The target is a YlbF family regulator from Streptococcus suis.

Target sequence: MELWKDAIYEVLRTFKSSDLMANYTLTLEAVKNDLKSKQLLDDYRRMGIDIRRREQFNKFVSEEEYRIYNEAAENLSQDNILTKFLEYDNQMVDFIEHLDKAIRNCIKEEFTTVYGDNQEQ

Starting minibinder sequence: GVEELAEALGVDAEDLEEFLDSLEETAEELREQGASPEEIYEALKEMVDEFVDENGIDLEEDPLARAIIYLILLAMAIAIRQ

Co-folded model of the target and the binder:
């Protein structure tokens, strides 16, 4: 246990040097430095958060609001700076999902054996 | 090292290093008390959640910060299981 801090630094050092980290950071900075791209992304994300929250609480979202949100998504896909960023943003999301699964498996011991703790062969 | 990760999270590097040290100390205390791996992980995750909140880290809108936090959690889970 006393050496697990060193393990954290090692894992983080490896992630920091990864192509995914480098490309995500580079493309994000490109978005931040372009006023149009930044506004498109910010607007899209805020609309998405608002819609998801209203759906979660069973509140009404009009067809016009969905149409505006879908139009914003299309505008994002046509922006060259955002398209490159979103490629790596999607890879980051996928990576995070794999990390979450790995954490759950590690704590629950699902991969300590091929057949888990139920001991079937 | 820690400086680059602290910059990515938007926190003071000394604060991050002290925080990581406190996770290790807490894990060792709980292990000595006979806590299970799951009990240790839940306690440390609560400390991580508090650190994130105290430092204003927006995990929902900053996937890079979220990935770094999840890597810390994964490293903790692996270390606890050893």
């Amino acid at each position: 246990m006393e050496l697990w801090k060193d393990a954290i630094y090692e894992v983080l050092r490896t992630f920091k040097s990864s192509d995914l980290m480098a490309n995500y950071t580079l493309t994000l900075e490109a978005v931040k430095n372009d006023l149009k791209s930044k506004q498109l992304l910010d607007d899209y994300r805020r609309m998405g958060i608002d819609i998801r929250r209203r759906e979660q609480f069973n509140k009404f979202v009009s067809e016009e609001e969905y149409r505006i949100y879908n139009e914003a998504a299309e505008n994002l896909s046509q922006d060259n700076i955002l398209t490159k960023f979103l490629e790596y943003d999607n890879q980051m999301v996928d990576f995070i999902e794999h990390l979450d699964k790995a954490i759950r498996n590690c704590i629950k011991e699902e991969f300590t054996t091929v057949y888990g703790d139920n001991q079937e062969q | 090292g820690v400086e680059e990760l602290a910059e990515a999270l938007g926190v003071d590097a000394e604060d991050l290093e002290e925080f990581l040290d406190s996770l290790e100390e807490t894990a060792e205390e709980l292990r000595e008390q006979g806590a299970s791996p799951e009990e240790i992980y839940e306690a440390l995750k609560e400390m991580v959640d508090e650190f994130v909140d105290e430092n204003g880290i927006d995990l929902e809108e900053d996937p890079l910060a979220r990935a770094i936090i999840y890597l810390i959690l994964l490293a903790m889970a692996i270390a606890i299981r050893q």

All structures and binding effects described here are computed, not measured.

## Variant 1

Q: The starting design is the first template, the best design so far. Its E17, on helix 2, grazes target Y9, and its A75, on helix 4, rests against target I8. What do the mutations E17K and A75G do?

A: The modelled interface holds about level, so the template stays. K17 finds no lasting partner, and G75 only brushes target W4 and I8. The alanine's methyl group seems dispensable.

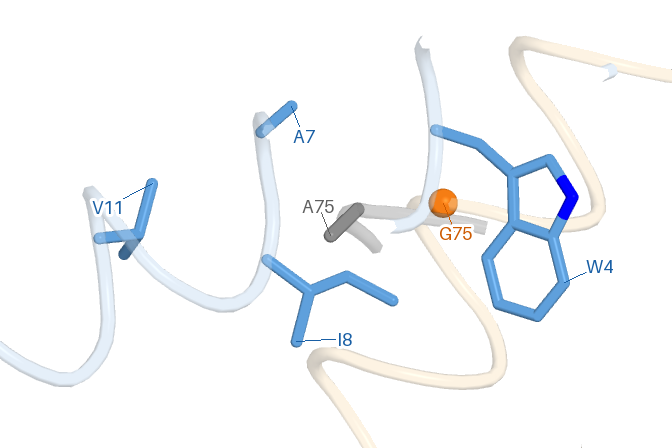
A75G near target W4, A7, I8 and V11, with the old side chain gray, the new one orange and target residues blue, as in all close-ups. Dashes in these pictures mark polar contacts in a single prediction; the text counts only contacts that most of the models share.

## Variant 2

Q: Binder A27, on helix 2, leans on target W4. What comes of A27S?

A: Little changes in the modelled interface, and the template is kept. Serine lets go of the target while binder L20 picks up W4, which suggests that the alanine's contact is minor.

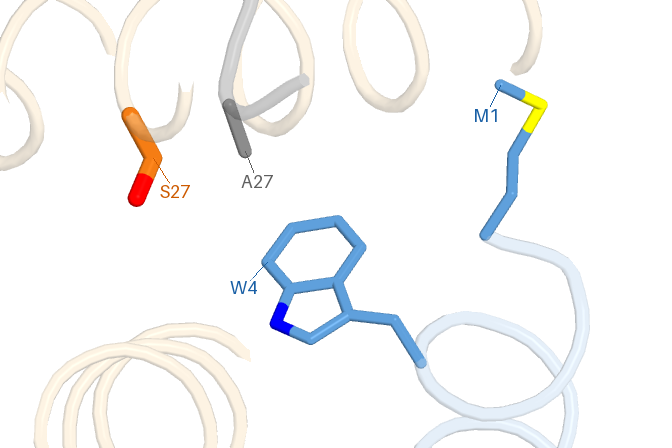
A27S beside target M1 and W4.

## Variant 3

Q: Binder A27 touches target W4, Y41 on helix 3 covers target I103 and I107, and A67 on helix 4 meets target F15 and I96. How do A27M, Y41M and A67F fare together?

A: The modelled interface deteriorates, and the variant is dropped. The binder shifts: M27 has no stable contact, M41 moves to target F111 and V114, and F67 reaches target V11, L99 and I103. The phenyl ring may not fit the alanine's space, though any of the mutations could contribute.

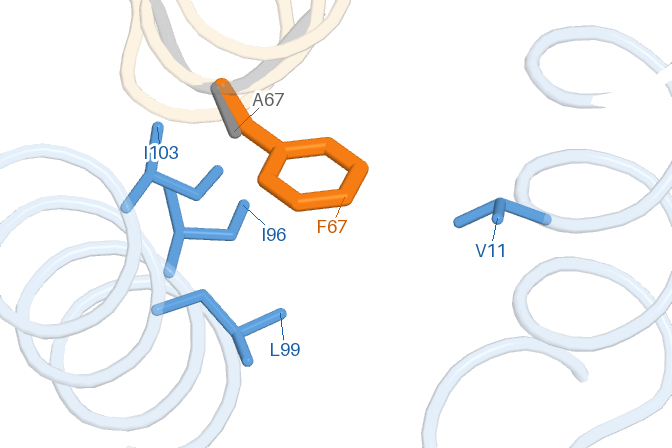
A67F with target V11, I96, L99 and I103, the old binder overlaid on the new placement.

## Variant 4

Q: Binder E17 skims target Y9, A67 sits against target F15 and I96, and A75 against target I8. What follows from E17T, A67K and A75R?

A: The modelled interface deteriorates sharply, leaving the template in place. The binder cannot be positioned with confidence. A likely cause is that lysine and arginine bring long, charged chains to places where methyl groups faced a hydrophobic surface.

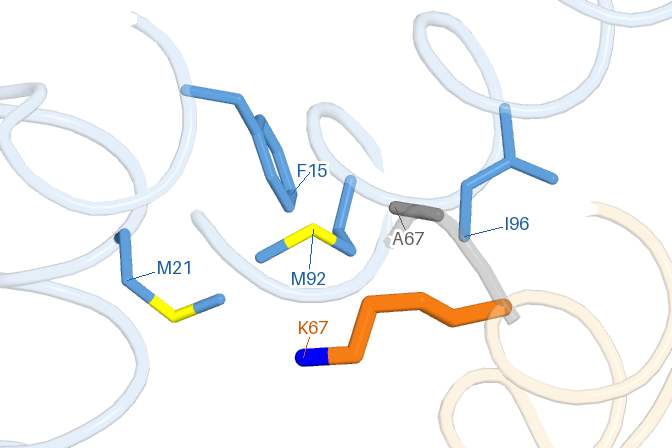
A67K with target F15, M21, M92 and I96.

## Variant 5

Q: On helix 2, binder L20 contacts target K5 and Y9, and L23 contacts target W4. What is the effect of L20M with L23H?

A: The modelled interface is much the same, and the template stands. M20 lies against target W4 and K5, while H23 barely reaches target M1. Flexible, hydrophobic methionine may cover the tryptophan in place of L23.

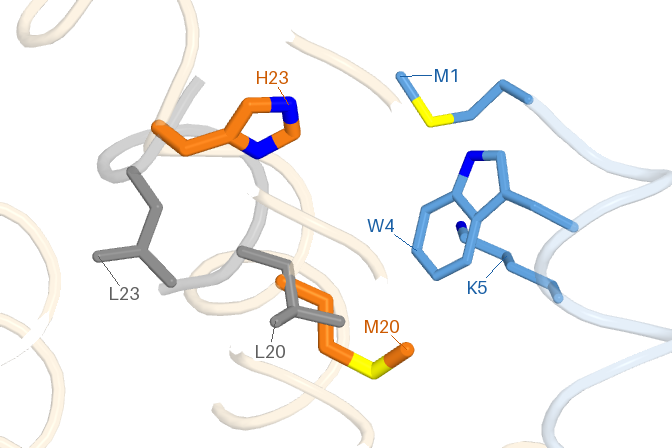
L20M and L23H with target M1, W4 and K5, the old binder overlaid on the new placement.

## Variant 6

Q: Binder E24, on helix 2, lies along target W4. On helix 4, L64 meets target F15 and M21, and A75 meets target I8. What happens with E24F, L64N and A75K?

A: A large deterioration of the modelled interface rules this variant out, and no reliable placement emerges. Asparagine and lysine both put polar groups against hydrophobic partners, a plausible cause, but the effect of F24 cannot be separated from theirs.

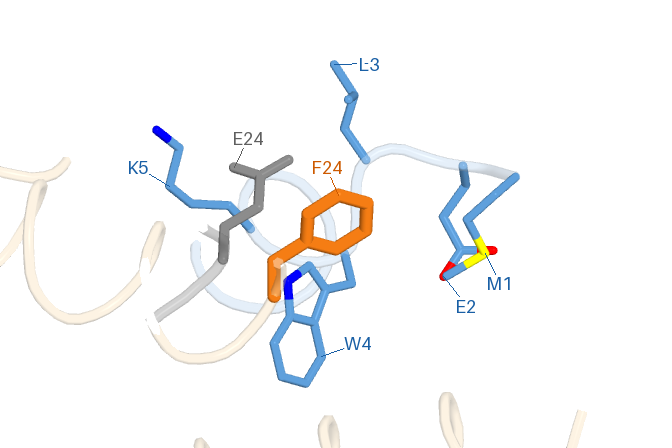
E24F near target M1, E2, W4 and K5.

## Variant 7

Q: Binder L23 touches target W4, and A75 touches target I8. How does the design respond to L23E and A75D?

A: The modelled interface deteriorates severely, and neither mutation is kept. Where the binder sits becomes uncertain. Carboxylates are costly to remove from water, and neither tryptophan nor isoleucine offers a compensating charge, which may explain the loss.

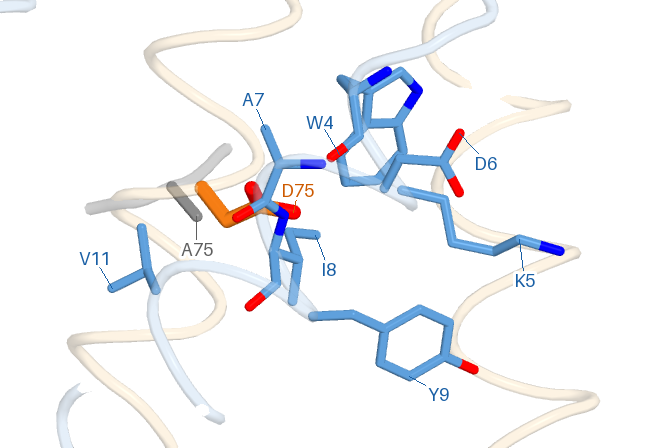
A75D near target W4, I8 and V11, the variant overlaid on the earlier design's placement.

## Variant 8

Q: Binder L20 rests on target K5 and Y9, while L44, on helix 3, just reaches target W4. What do L20A and L44Y bring?

A: The template stays, because the modelled interface deteriorates. No trustworthy arrangement of the complex is found. Alanine may leave a gap at the interface, or tyrosine may crowd the binder's own helices.

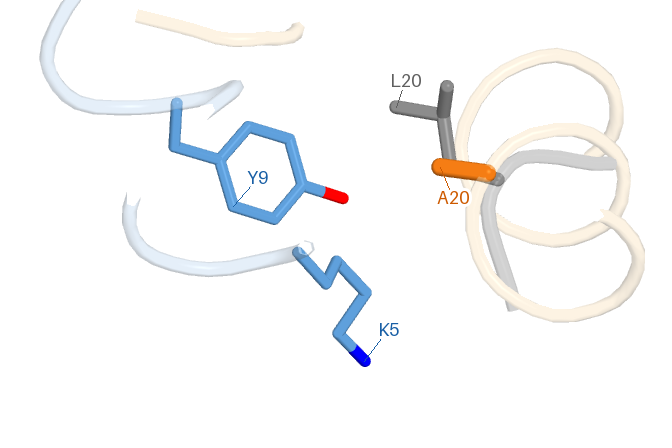
L20A with target K5 and Y9, the variant overlaid on the earlier design's placement.

## Variant 9

Q: Binder E24 touches target W4. On helix 4, I69 has no regular partner, and L71 nestles among target V11, L12, F15, F95 and L99. What results from E24M, I69V and L71K?

A: The modelled interface deteriorates greatly, and the variant is set aside. Its placement is too uncertain for contacts to be read. The main suspect is K71, which would bury a charge in a hydrophobic pocket, although it is not tested alone.

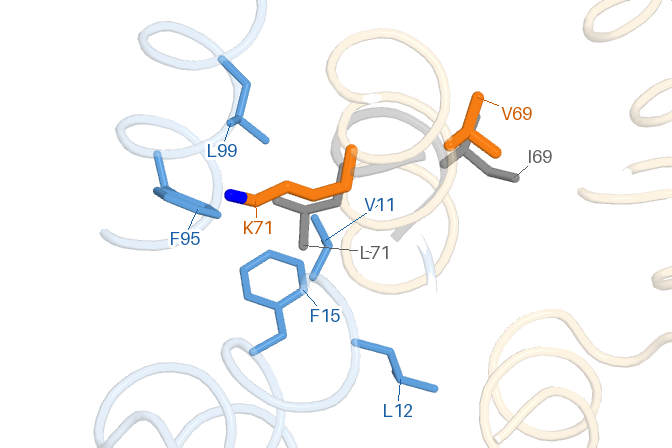
L71K and I69V with target V11, L12, F15, F95 and L99.

## Variant 10

Q: Binder R81, at the end of helix 4, lies against target C106, I107 and E109, hydrogen-bonding to the backbone of the first two and forming a salt bridge with E109. What does R81A do?

A: The modelled interface improves greatly, and this variant becomes the template. A81 touches only target E110. Elsewhere, binder L20 gains target I8, E38 gains target F111 and A67 gains target F95, while some other contacts lapse. The contacts do not readily explain the gain; perhaps the long arginine constrained how the helix could settle.

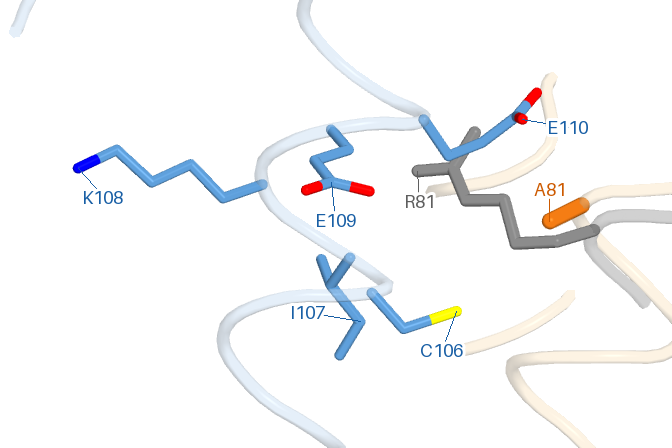
R81A with target C106, I107, E109 and E110.

## Variant 11

Q: On helix 4, binder R66 lies against target I96 and A75 against target I8. How do R66I and A75V turn out?

A: The modelled interface deteriorates steeply, so the template is unchanged. I66 still meets target I96, and V75 touches target A7, I8 and V11, but binder E4 loses its salt bridge to target K16 and L20 leaves target I8. Even valine may be too large at position 75, which would fit the tolerance of glycine, though R66I could share the blame.

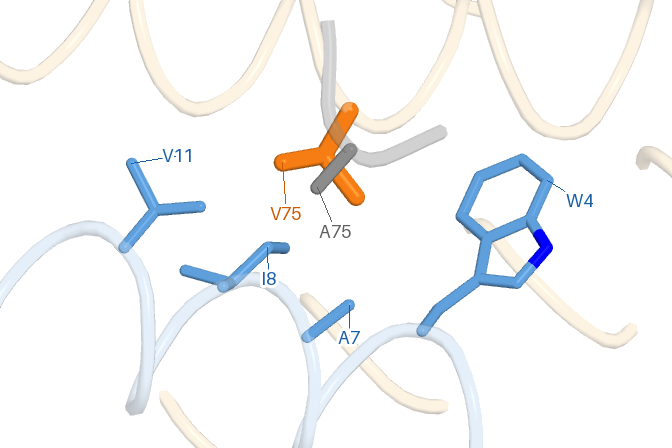
A75V with target W4, A7, I8 and V11.

## Variant 12

Q: Binder A8, on helix 1, and L16, on helix 2, have no lasting target contact. P63, on helix 4, touches target M92. What do A8M, L16V and P63T achieve?

A: The modelled interface improves, and all three mutations enter the template. M8 reaches target L12, while V16 stays clear of the target. T63 contacts target Y24 and M92 and hydrogen-bonds to target D89, which proline cannot do. Both the added hydrophobic contact and the hydrogen bond could help, but neither is isolated.

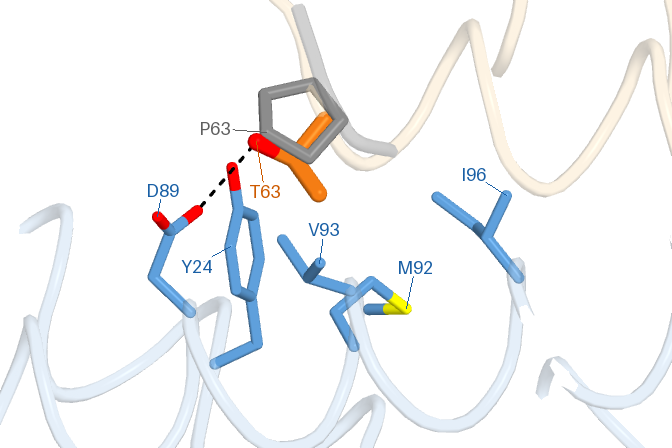
P63T with target Y24, D89 and M92.

## Variant 13

Q: Binder S36, in a loop, touches target F111. On helix 4, A67 meets target M92 and I96, and A77 meets target C106 and I107. What comes of S36W, A67L and A77Y?

A: This variant is discarded, as the modelled interface deteriorates markedly. W36 reaches target V114 and Y115, L67 contacts target F15, F95 and I96, and Y77 adds a hydrogen bond to the backbone of target C106. However, binder L64 loses target F15 and Y24. The larger side chains may prop helix 4 away from its seat.

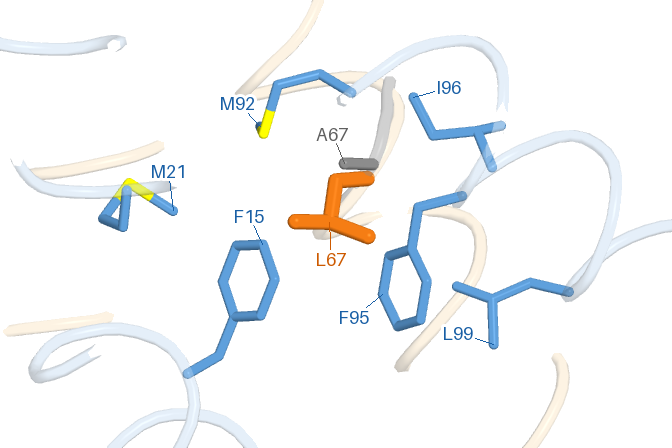
A67L with target F15, M92, F95 and I96.

## Variant 14

Q: Binder E24 lies along target W4. What does E24Q change?

A: The modelled interface is essentially unaltered, and the template keeps E24. Glutamine makes the same contact with W4, so the side chain's shape seems to matter more here than its charge.

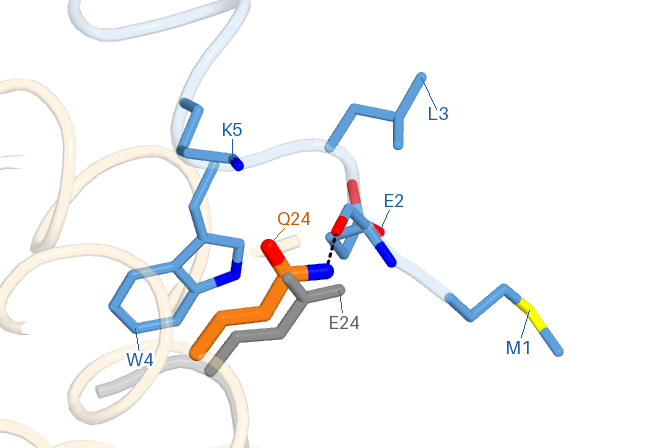
E24Q near target W4 and K5.

## Variant 15

Q: Binder E4, on helix 1, only brushes target K16. What is the effect of E4D?

A: The modelled interface neither improves nor deteriorates appreciably, and E4 remains. D4 forms a salt bridge with target K16, and binder E17 gains a hydrogen bond to target Y9. Such polar contacts probably add little because water competes for them.

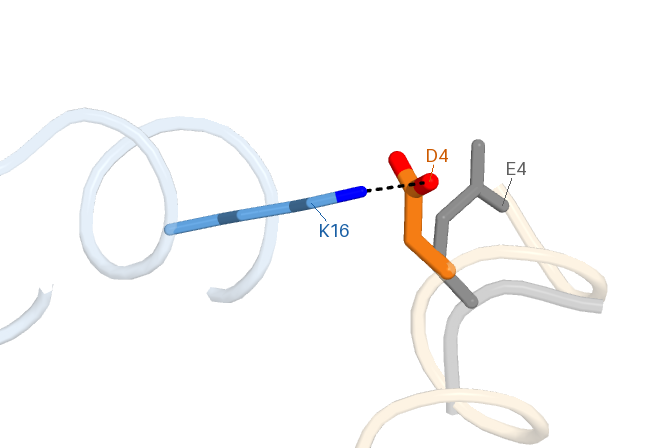
E4D with target K16.

## Variant 16

Q: Binder L71 sits among target V11, F15, F95 and L99, and A81 grazes target C106 and E110. How do L71I and A81S fare?

A: The modelled interface improves, making this the new template. I71 retains only target V11, and S81 just skims target C106. Meanwhile binder A67 regains target F15, A27 reaches target M1, and E24 forms a salt bridge with target K5. The mutated residues' own contacts do not explain the gain, which may come from a small resettling of the helices.

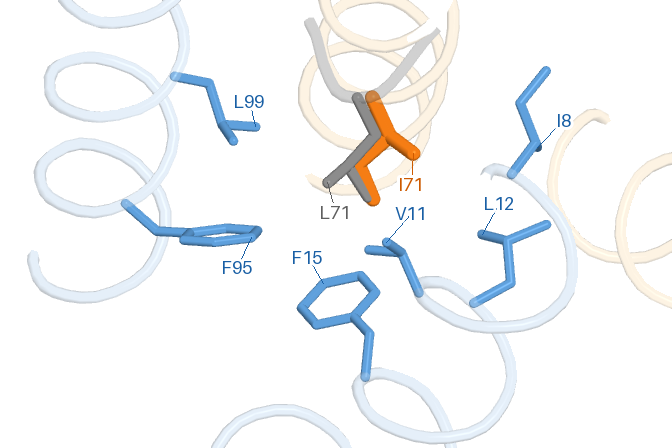
L71I with target V11, F15, F95 and L99.

## Variant 17

Q: Binder L23 rests on target W4. What happens with L23R?

A: The modelled interface deteriorates, so leucine is retained. R23 still touches W4, but binder L20 loses that tryptophan, E24 loses its salt bridge to target K5, and A27 leaves target M1. A long, charged side chain here appears to unsettle its neighbours on helix 2.

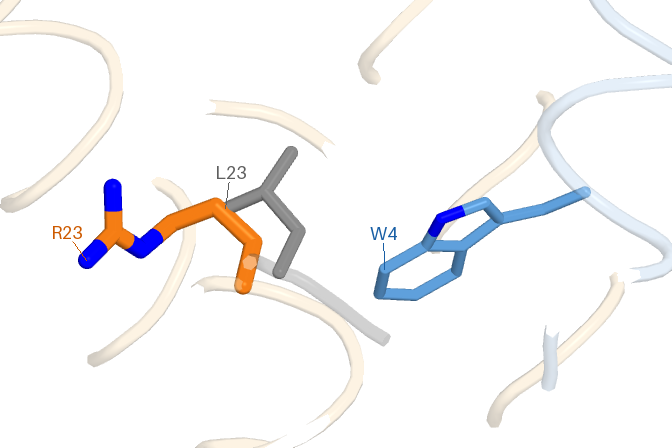
L23R with target W4.

## Variant 18

Q: Binder L20 contacts target W4 and K5, and Y41 covers target I103 and I107. What do L20Y and Y41R do?

A: The modelled interface deteriorates heavily, and the template stands. Y20 lies against target K5, I8 and Y9. R41 keeps target I107 and forms a salt bridge with target E110, but gives up I103. Binder E24 leaves target W4 and approaches the like charge of target E2. A bulky ring may displace helix 2, and arginine may cover the isoleucines poorly; the two effects cannot be separated.

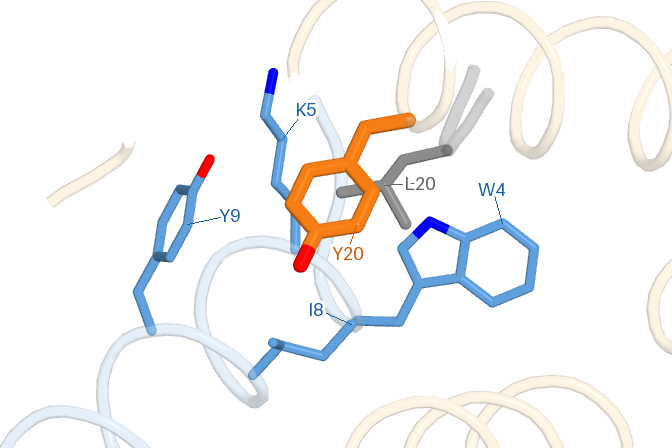
L20Y with target W4, K5, I8 and Y9.

## What the target wants

The best design overall is variant 16, which carries A8M, L16V, P63T, L71I and R81S. Its modelled interface is confidently predicted and greatly improved over the start.

Final sequence: GVEELAEMLGVDAEDVEEFLDSLEETAEELREQGASPEEIYEALKEMVDEFVDENGIDLEEDTLARAIIYIILLAMAIAISQ

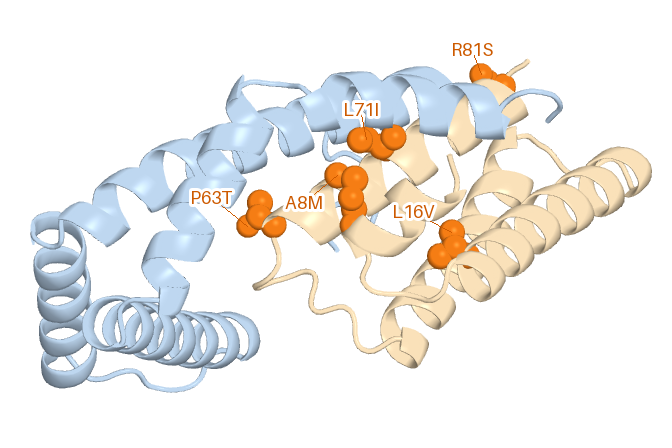
The whole final complex, with the target pale blue, the binder pale orange and side chains that differ from the start as orange spheres.

The predictions favor a binder whose helix 4 lies closely along the target's hydrophobic helices. Binder L64, I68, Y70, I71, I72 and L74 supply nonpolar surface against target I8, V11, L12, F15, M21, I96, L99 and I103. Between them, binder positions 67 and 75 appear to need small side chains: every variant that enlarges either one fares worse, though always alongside other mutations. Alanine is also the supported choice at binder position 77.

Around target W4, the predictions favor medium-sized hydrophobic residues at binder positions 20 and 23, with glutamate or glutamine at 24. Binder Y41 covers target I103 and I107. Binder M8, now against target F15, and T63, hydrogen-bonded to target D89, belong to the same favorable step. At binder position 81, a small residue is preferred to arginine, the clearest gain from a single mutation.

The predictions argue against charges at binder positions 23, 67, 71 and 75, and against bulk where the helices approach closely. An extra salt bridge or hydrogen bond is not enough by itself to raise the expected binding strength.